# Nanobody swaps against the Arabidopsis RecQ-like helicase SIM

Target, a segment of the helicase (UniProt Q9FT69): LSTWVAHKDCLVLAATGSGKSLCFQIPALLTGKVVVVISPLISLMHDQCLKLSRHKVSACFLGSGQLDNCIEEKAMQGMYQIIYVCPETVVRLIKPLQKLAKTHGIALFAIDEAHCVSKWGHDFRPHYRKLSVLRENFCASNLEFLEYDVPIMALTATATVNVQEDILESLHLSKET

Starting nanobody: QLQLVETGGGLVKPGGSLRLSCVVSGYTFTSYAMAWVRQAPGKELEWVSGISPSGGRIYYKDSVKGRFTISTDNAKNTLYLQMSSLKPEDTAVYYCARYSRDWTYTMFDYWGQGTQVTVSS

This is the structural model for those sequences.
Amino acid sequence: LSTWVAHKDCLVLAATGSGKSLCFQIPALLTGKVVVVISPLISLMHDQCLKLSRHKVSACFLGSGQLDNCIEEKAMQGMYQIIYVCPETVVRLIKPLQKLAKTHGIALFAIDEAHCVSKWGHDFRPHYRKLSVLRENFCASNLEFLEYDVPIMALTATATVNVQEDILESLHLSKET
Amino acid sequence: QLQLVETGGGLVKPGGSLRLSCVVSGYTFTSYAMAWVRQAPGKELEWVSGISPSGGRIYYKDSVKGRFTISTDNAKNTLYLQMSSLKPEDTAVYYCARYSRDWTYTMFDYWGQGTQVTVSS
Repeated sequence: LSTWVAHKDCLVLAATGSGKSLCFQIPALLTGKVVVVISPLISLMHDQCLKLSRHKVSACFLGSGQLDNCIEEKAMQGMYQIIYVCPETVVRLIKPLQKLAKTHGIALFAIDEAHCVSKWGHDFRPHYRKLSVLRENFCASNLEFLEYDVPIMALTATATVNVQEDILESLHLSKET
Repeated sequence: QLQLVETGGGLVKPGGSLRLSCVVSGYTFTSYAMAWVRQAPGKELEWVSGISPSGGRIYYKDSVKGRFTISTDNAKNTLYLQMSSLKPEDTAVYYCARYSRDWTYTMFDYWGQGTQVTVSS
């Protein structure tokens, strides 16, 4: 948690069920800024939004599996603190998300199940390799209104050293400090 | 007053089939998506399937794809879940739920009372 307060990228290695999702949920609650979470499965996004709704945290998901076209528009207007998106959808939404970062702030991007970026991992998903665009499109050098790069938090329950290195390299993450 | 009432649950052996119905009573616009959500004993709520108001977009949890079919009969204001090849892990209370149009406060704004499905040899 101290890493995102310092505006730095991080890789979180935590067992399933250990509260890994709190790592990105707490920043949203503490800052009042939006947290964008990249997730690989429709059912995971549904279950997370349902859980957050029961705890009165405003959340939504965007992309395949979303049945209401108006939710995306409301999300880009800043109505939800936590936005889950599938990998291909976040790439499509780069420009709207830049506007959202200017108007309401984005505290961080969380890449859940980050091992999906690696062909060496047990669950490779090719769209995850495109997520390096987040660094390129949300850095302070490219967006005048940003004081700092928007931090990227990669999260996974299991990753070998090879997978961890692939995550850092493929997503263009800075070394954690 | 809008109400959602599930029926069709029961006890069935593994490999068996059940059809759940959710009758919507009261005044309802057909502009809302609907879902089936289940809860096994001691577990959290788990989304199973969703269907758009028109029926044109349908999504399933991966573990039920090919075994469950969601559908609507708009003339009867009824949502269905056809379940086949049932497994013990499908044992749960099944709820029908209506997606809110404004997820700021809640994802599902109306819920039924639930119907028990038990898959046991």

The site on the target has a helical face running from I42 to R54, a loop from S64 to N69, and a patch where strand residues C60 and F61 meet I71 and Y80. In the starting model, the nanobody's framework lies against the helix, CDR1 and CDR2 meet the loop, and CDR3 reaches from the helix to the patch. Numbering is sequential along each chain and follows no antibody scheme.

All structures and outcomes here come from computational prediction, and nothing is measured in a lab. Each mutant is built on and compared with the parent, meaning the best design so far.

## CDR3 and CDR1 at the rim

Mutant 1 makes the CDR3 swaps R101→H and T104→F, and ranks lower than the starting design. Position 101 loses its backbone hydrogen bond to target K74, while F104 settles against target M79. The binder's D102 picks up a salt bridge to target K74, but farther away its E44 loses one to target K51, and its hold on the target loop loosens. The local gains may come at the expense of the wider fit.

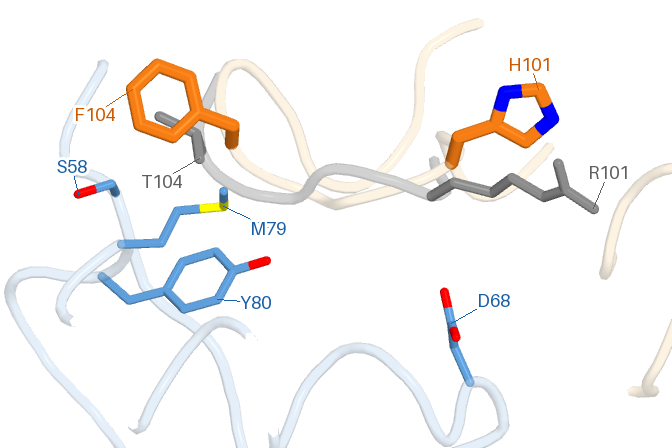
R101→H and T104→F near target S58, D68, M79 and Y80, with old side chains in gray, new ones in orange and target residues in blue. Throughout, dashed lines are the polar contacts of just the one model drawn; only those that persist from model to model count as bonds in the text.

Mutant 2 combines Y27→F, T30→S and S31→H in CDR1 with Y105→K in CDR3. It ranks slightly higher and becomes the parent. The swapped CDR1 residues have no lasting contact before or after, and position 105 only grazes target S53. Nearby, the binder's T104 now rests on target M79 and Y80, while W103 leaves target Q66. Any benefit looks indirect and cannot be assigned to one swap.

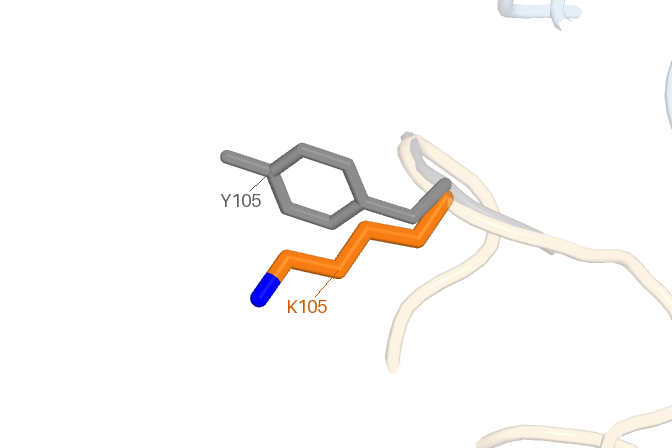
Y105→K, with no target residue near enough to draw.

## CDR2 and CDR3 across the middle of the site

With R57→M, Y59→Q, Y99→I and M107→T, mutant 3 ranks far lower. In the parent, R57 hydrogen-bonds to target N69 and the Q66 backbone, and Y59 covers target I42, G65 and L67. Y99 hydrogen-bonds to target H46, and M107 lies along target H46, C49 and L50. The mutant cannot be placed reliably, so its contacts are unknown. Losing aromatic surface and hydrogen-bonding groups over both loop and helix is a likely cause.

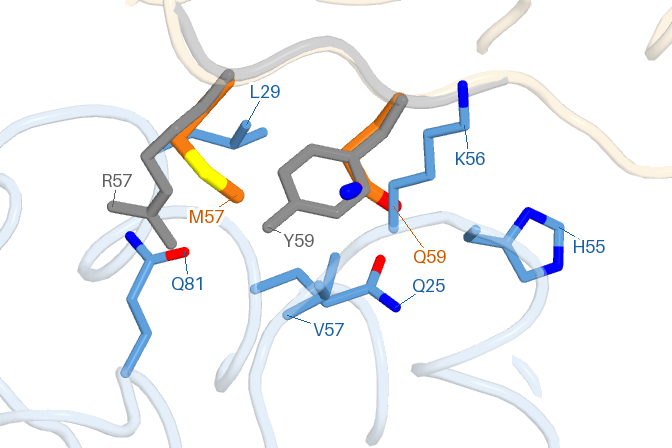
R57→M and Y59→Q, with the old binder overlaid on the new pose, near target Q25, L29, H55, K56, V57 and Q81.

Mutant 4 carries G50→M, Y99→Q, W103→S and T104→E, and it too ranks far lower, with no trustworthy pose. The parent's W103 lies against target C60, F61, I71 and Y80, a largely hydrophobic surface that serine is too small to cover. Glutamate also puts a charge where T104 meets target M79 and Y80. Either could matter, as could the added bulk at 50 or the loss of Y99, which mutant 3 shares.

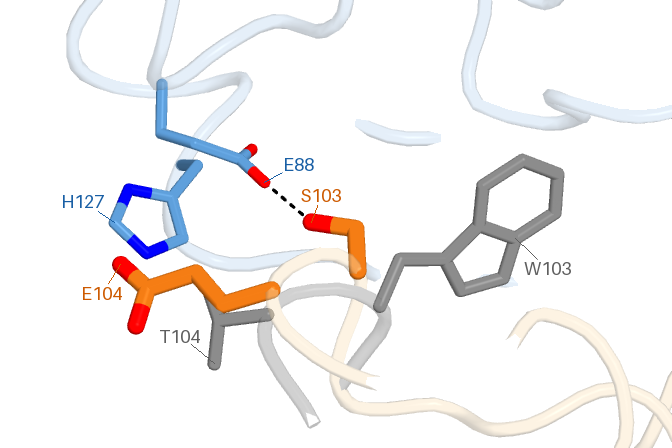
W103→S and T104→E, with the old binder overlaid on the new pose, near target E88 and H127.

The conservative swaps R101→K, K105→R and F108→Y leave mutant 5 ranking slightly lower. Positions 101 and 105 still only brush the target, and the ring at 108 stays on target L50. A hydroxyl may be less welcome beside that leucine, but the contacts show no clear cause.

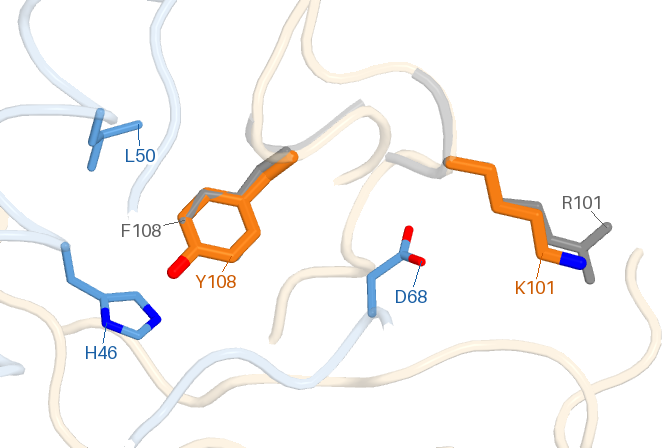
F108→Y and R101→K near target H46, L50 and D68.

## CDR1 and CDR2 around target L67

Mutant 6 brings together H31→S, A33→N, G50→T, R101→K and K105→R. It ranks higher, and all its swaps carry forward. N33 keeps alanine's contact with target L67, and T50 now presses on that leucine, which glycine hardly reaches. Filling this space plausibly helps, though no swap is isolated. The gain comes despite lost hydrogen bonds from W47 to target H46 and from R57 to target N69, and a lost contact between K61 and target S43.

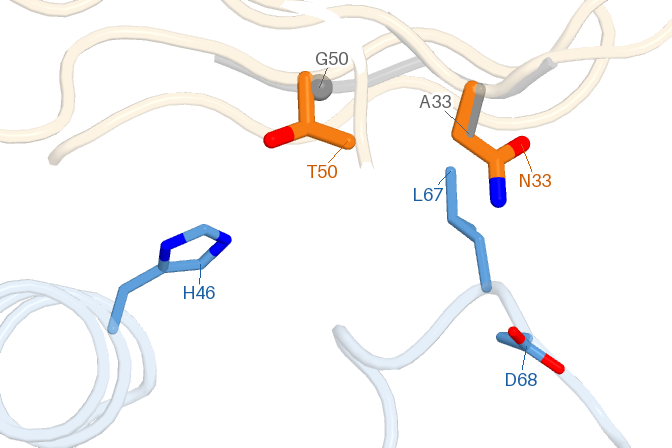
A33→N and G50→T near target H46, L67 and D68.

S31→Y and the framework swap K65→Q give mutant 7, which ranks about level with the parent and is not kept. Neither position engages the target with either side chain. K61 regains its contact with target S43, to no evident effect.

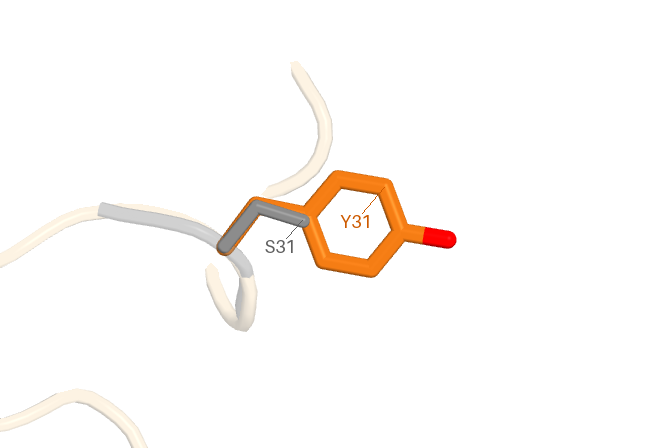
S31→Y, with no target residue within drawing range.

Mutant 8 has T50→S, S54→K and K65→Q. Its rank is essentially unchanged, so the parent stays. Binder positions 54 and 65 remain out of contact, and the smaller S50 only skims target H46 and L67. R57 gains a hydrogen bond to the target's L67 backbone, while W47 leaves target I42. Threonine's packing at 50 therefore seems dispensable, or these shifts offset its loss.

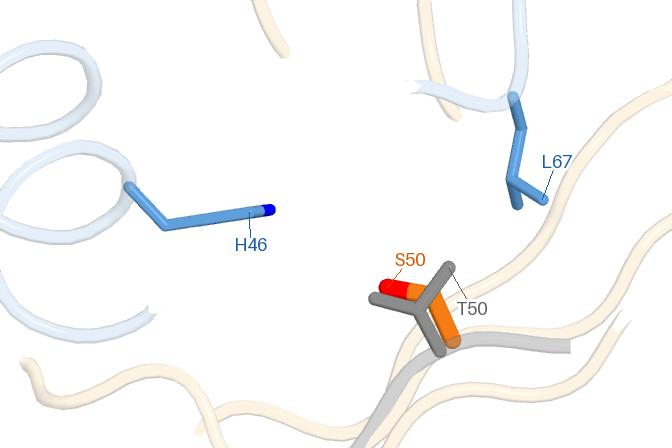
T50→S beside target H46 and L67.

## CDR3 at target S53

The single swap T106→S, mutant 9, ranks about the same and is not adopted. Threonine hydrogen-bonds to target S53, whereas serine makes only glancing contact. E44 gains packing on target K51, and M107 on target F61. Either the hydrogen bond contributes little or the new packing compensates.

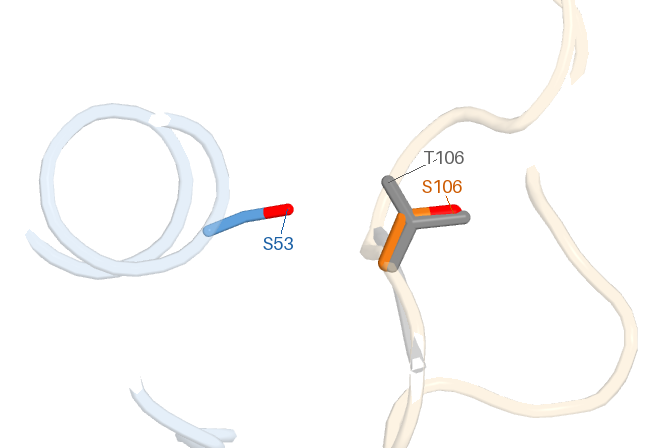
T106→S beside target S53.

## CDR2 and the target loop

Mutant 10, with T50→N, S52→N and R105→K, ranks higher and takes over as parent. N50 stays against target L67 and adds a hydrogen bond to the backbone of target G65. An amide reaches farther than threonine's hydroxyl, and glycine leaves its backbone accessible. R57 also regains hydrogen bonds to target N69 and the L67 backbone, and K61 returns to target S43. Since N52 scarcely meets the target and K105 has no stable contact, N50 is the likeliest contributor, although it is not tested alone.

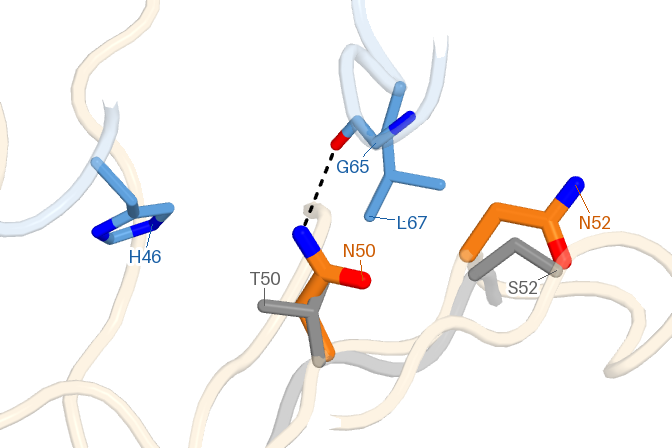
T50→N and S52→N near target H46, G65 and L67.

## The framework and CDR3 flanks

K61→R in the framework leaves mutant 11 ranking level with the parent, which is retained. Arginine keeps the contact with target S43 and adds a salt bridge to target D47. Surface charge pairs often yield little because water already solvates both partners well, which may apply here.

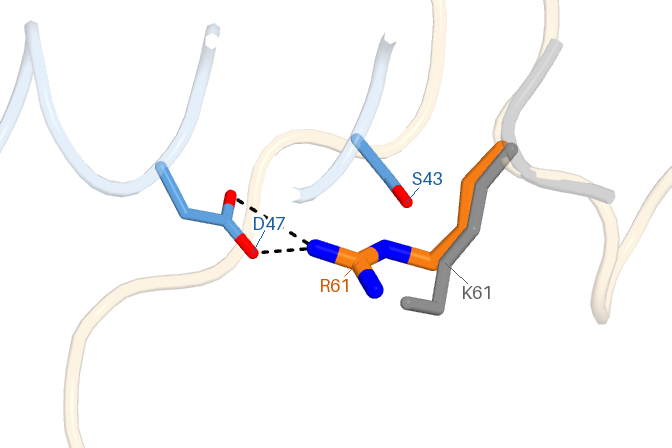
K61→R beside target S43 and D47.

Mutant 12 tries T104→L in CDR3, and the ranking hardly moves, so threonine stays. Both side chains rest on target M79 and Y80, and the only new contact is from E44 to target K51. Extra hydrophobic bulk at 104 appears to offer nothing.

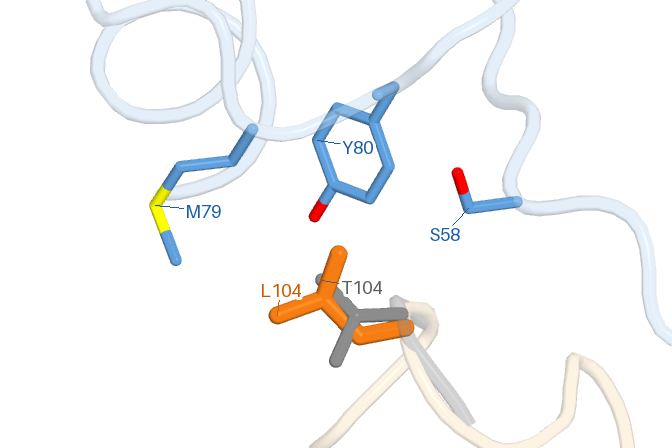
T104→L near target S58, M79 and Y80.

## The target loop and the strand patch

In mutant 13, N50→D accompanies the reversions N52→S and K105→R. The result ranks lower. D50 still touches target L67, but hydrogen-bonds to target H46 in place of the G65 backbone. Y59 gains a bond to the target's S64 backbone, while W47, K61 and Y99 lose their packing on target I42, S43 and H46, respectively. Charged aspartate cannot donate a hydrogen bond as asparagine can, and its switch to the histidine may disturb the helix contacts. The reversions could also contribute.

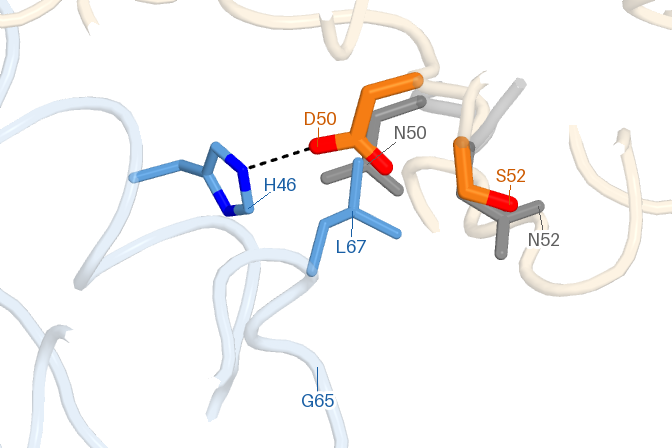
N50→D and N52→S near target H46, G65 and L67.

Mutant 14 pairs N50→Y with W103→Q and ranks far lower. Y50 keeps the bond to the target's G65 backbone and lies against target H46 and L67. Q103, however, loses tryptophan's contacts with target C60 and F61 and only grazes I71 and Y80. Uncovering this patch is the simplest explanation and agrees with mutant 4. Tyrosine's bulk may also shift the binder, since L45 leaves target L50 and W47 leaves target I42.

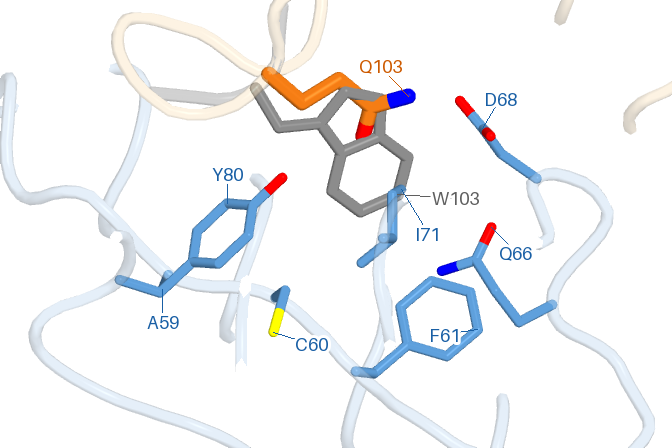
W103→Q near target A59, C60, F61, Q66, D68, I71 and Y80.

## The whole interface

The best design is mutant 10, which ranks far higher than the start and has a moderately confident predicted interface. Its net swaps are Y27→F, T30→S, A33→N, G50→N, S52→N, R101→K and Y105→K.

Final nanobody: QLQLVETGGGLVKPGGSLRLSCVVSGFTFSSYNMAWVRQAPGKELEWVSNINPSGGRIYYKDSVKGRFTISTDNAKNTLYLQMSSLKPEDTAVYYCARYSKDWTKTMFDYWGQGTQVTVSS

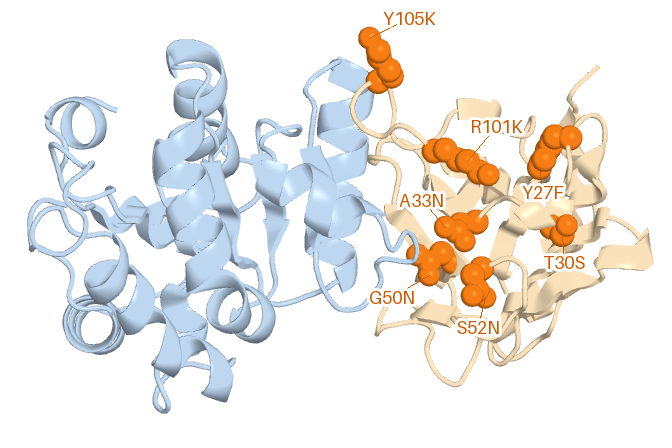
The final complex, with the target in pale blue, the binder in pale orange and side chains that differ from the start as orange spheres.

On the target helix, the predictions favor broad hydrophobic cover from the binder's L45, W47, M107, F108 and W111, with Y99 hydrogen-bonding to target H46. On the strand patch they favor a large aromatic, W103, with threonine or leucine beside it at 104. At the loop, they favor surrounding target L67 with N33, N50, R57 and Y59, using a compact amide at 50 and a long hydrogen-bond donor at 57 to reach the backbone. These preferences rest on modelled contacts and mostly on grouped swaps, and L45, W47 and W111 are never varied.

Little predicted affinity comes from an extra salt bridge at binder position 61, or from the swaps tried at 54 and 65. The changes to avoid are smaller polar residues in place of W103, the joint replacement of R57, Y59, Y99 and M107, and probably a negative charge at 50.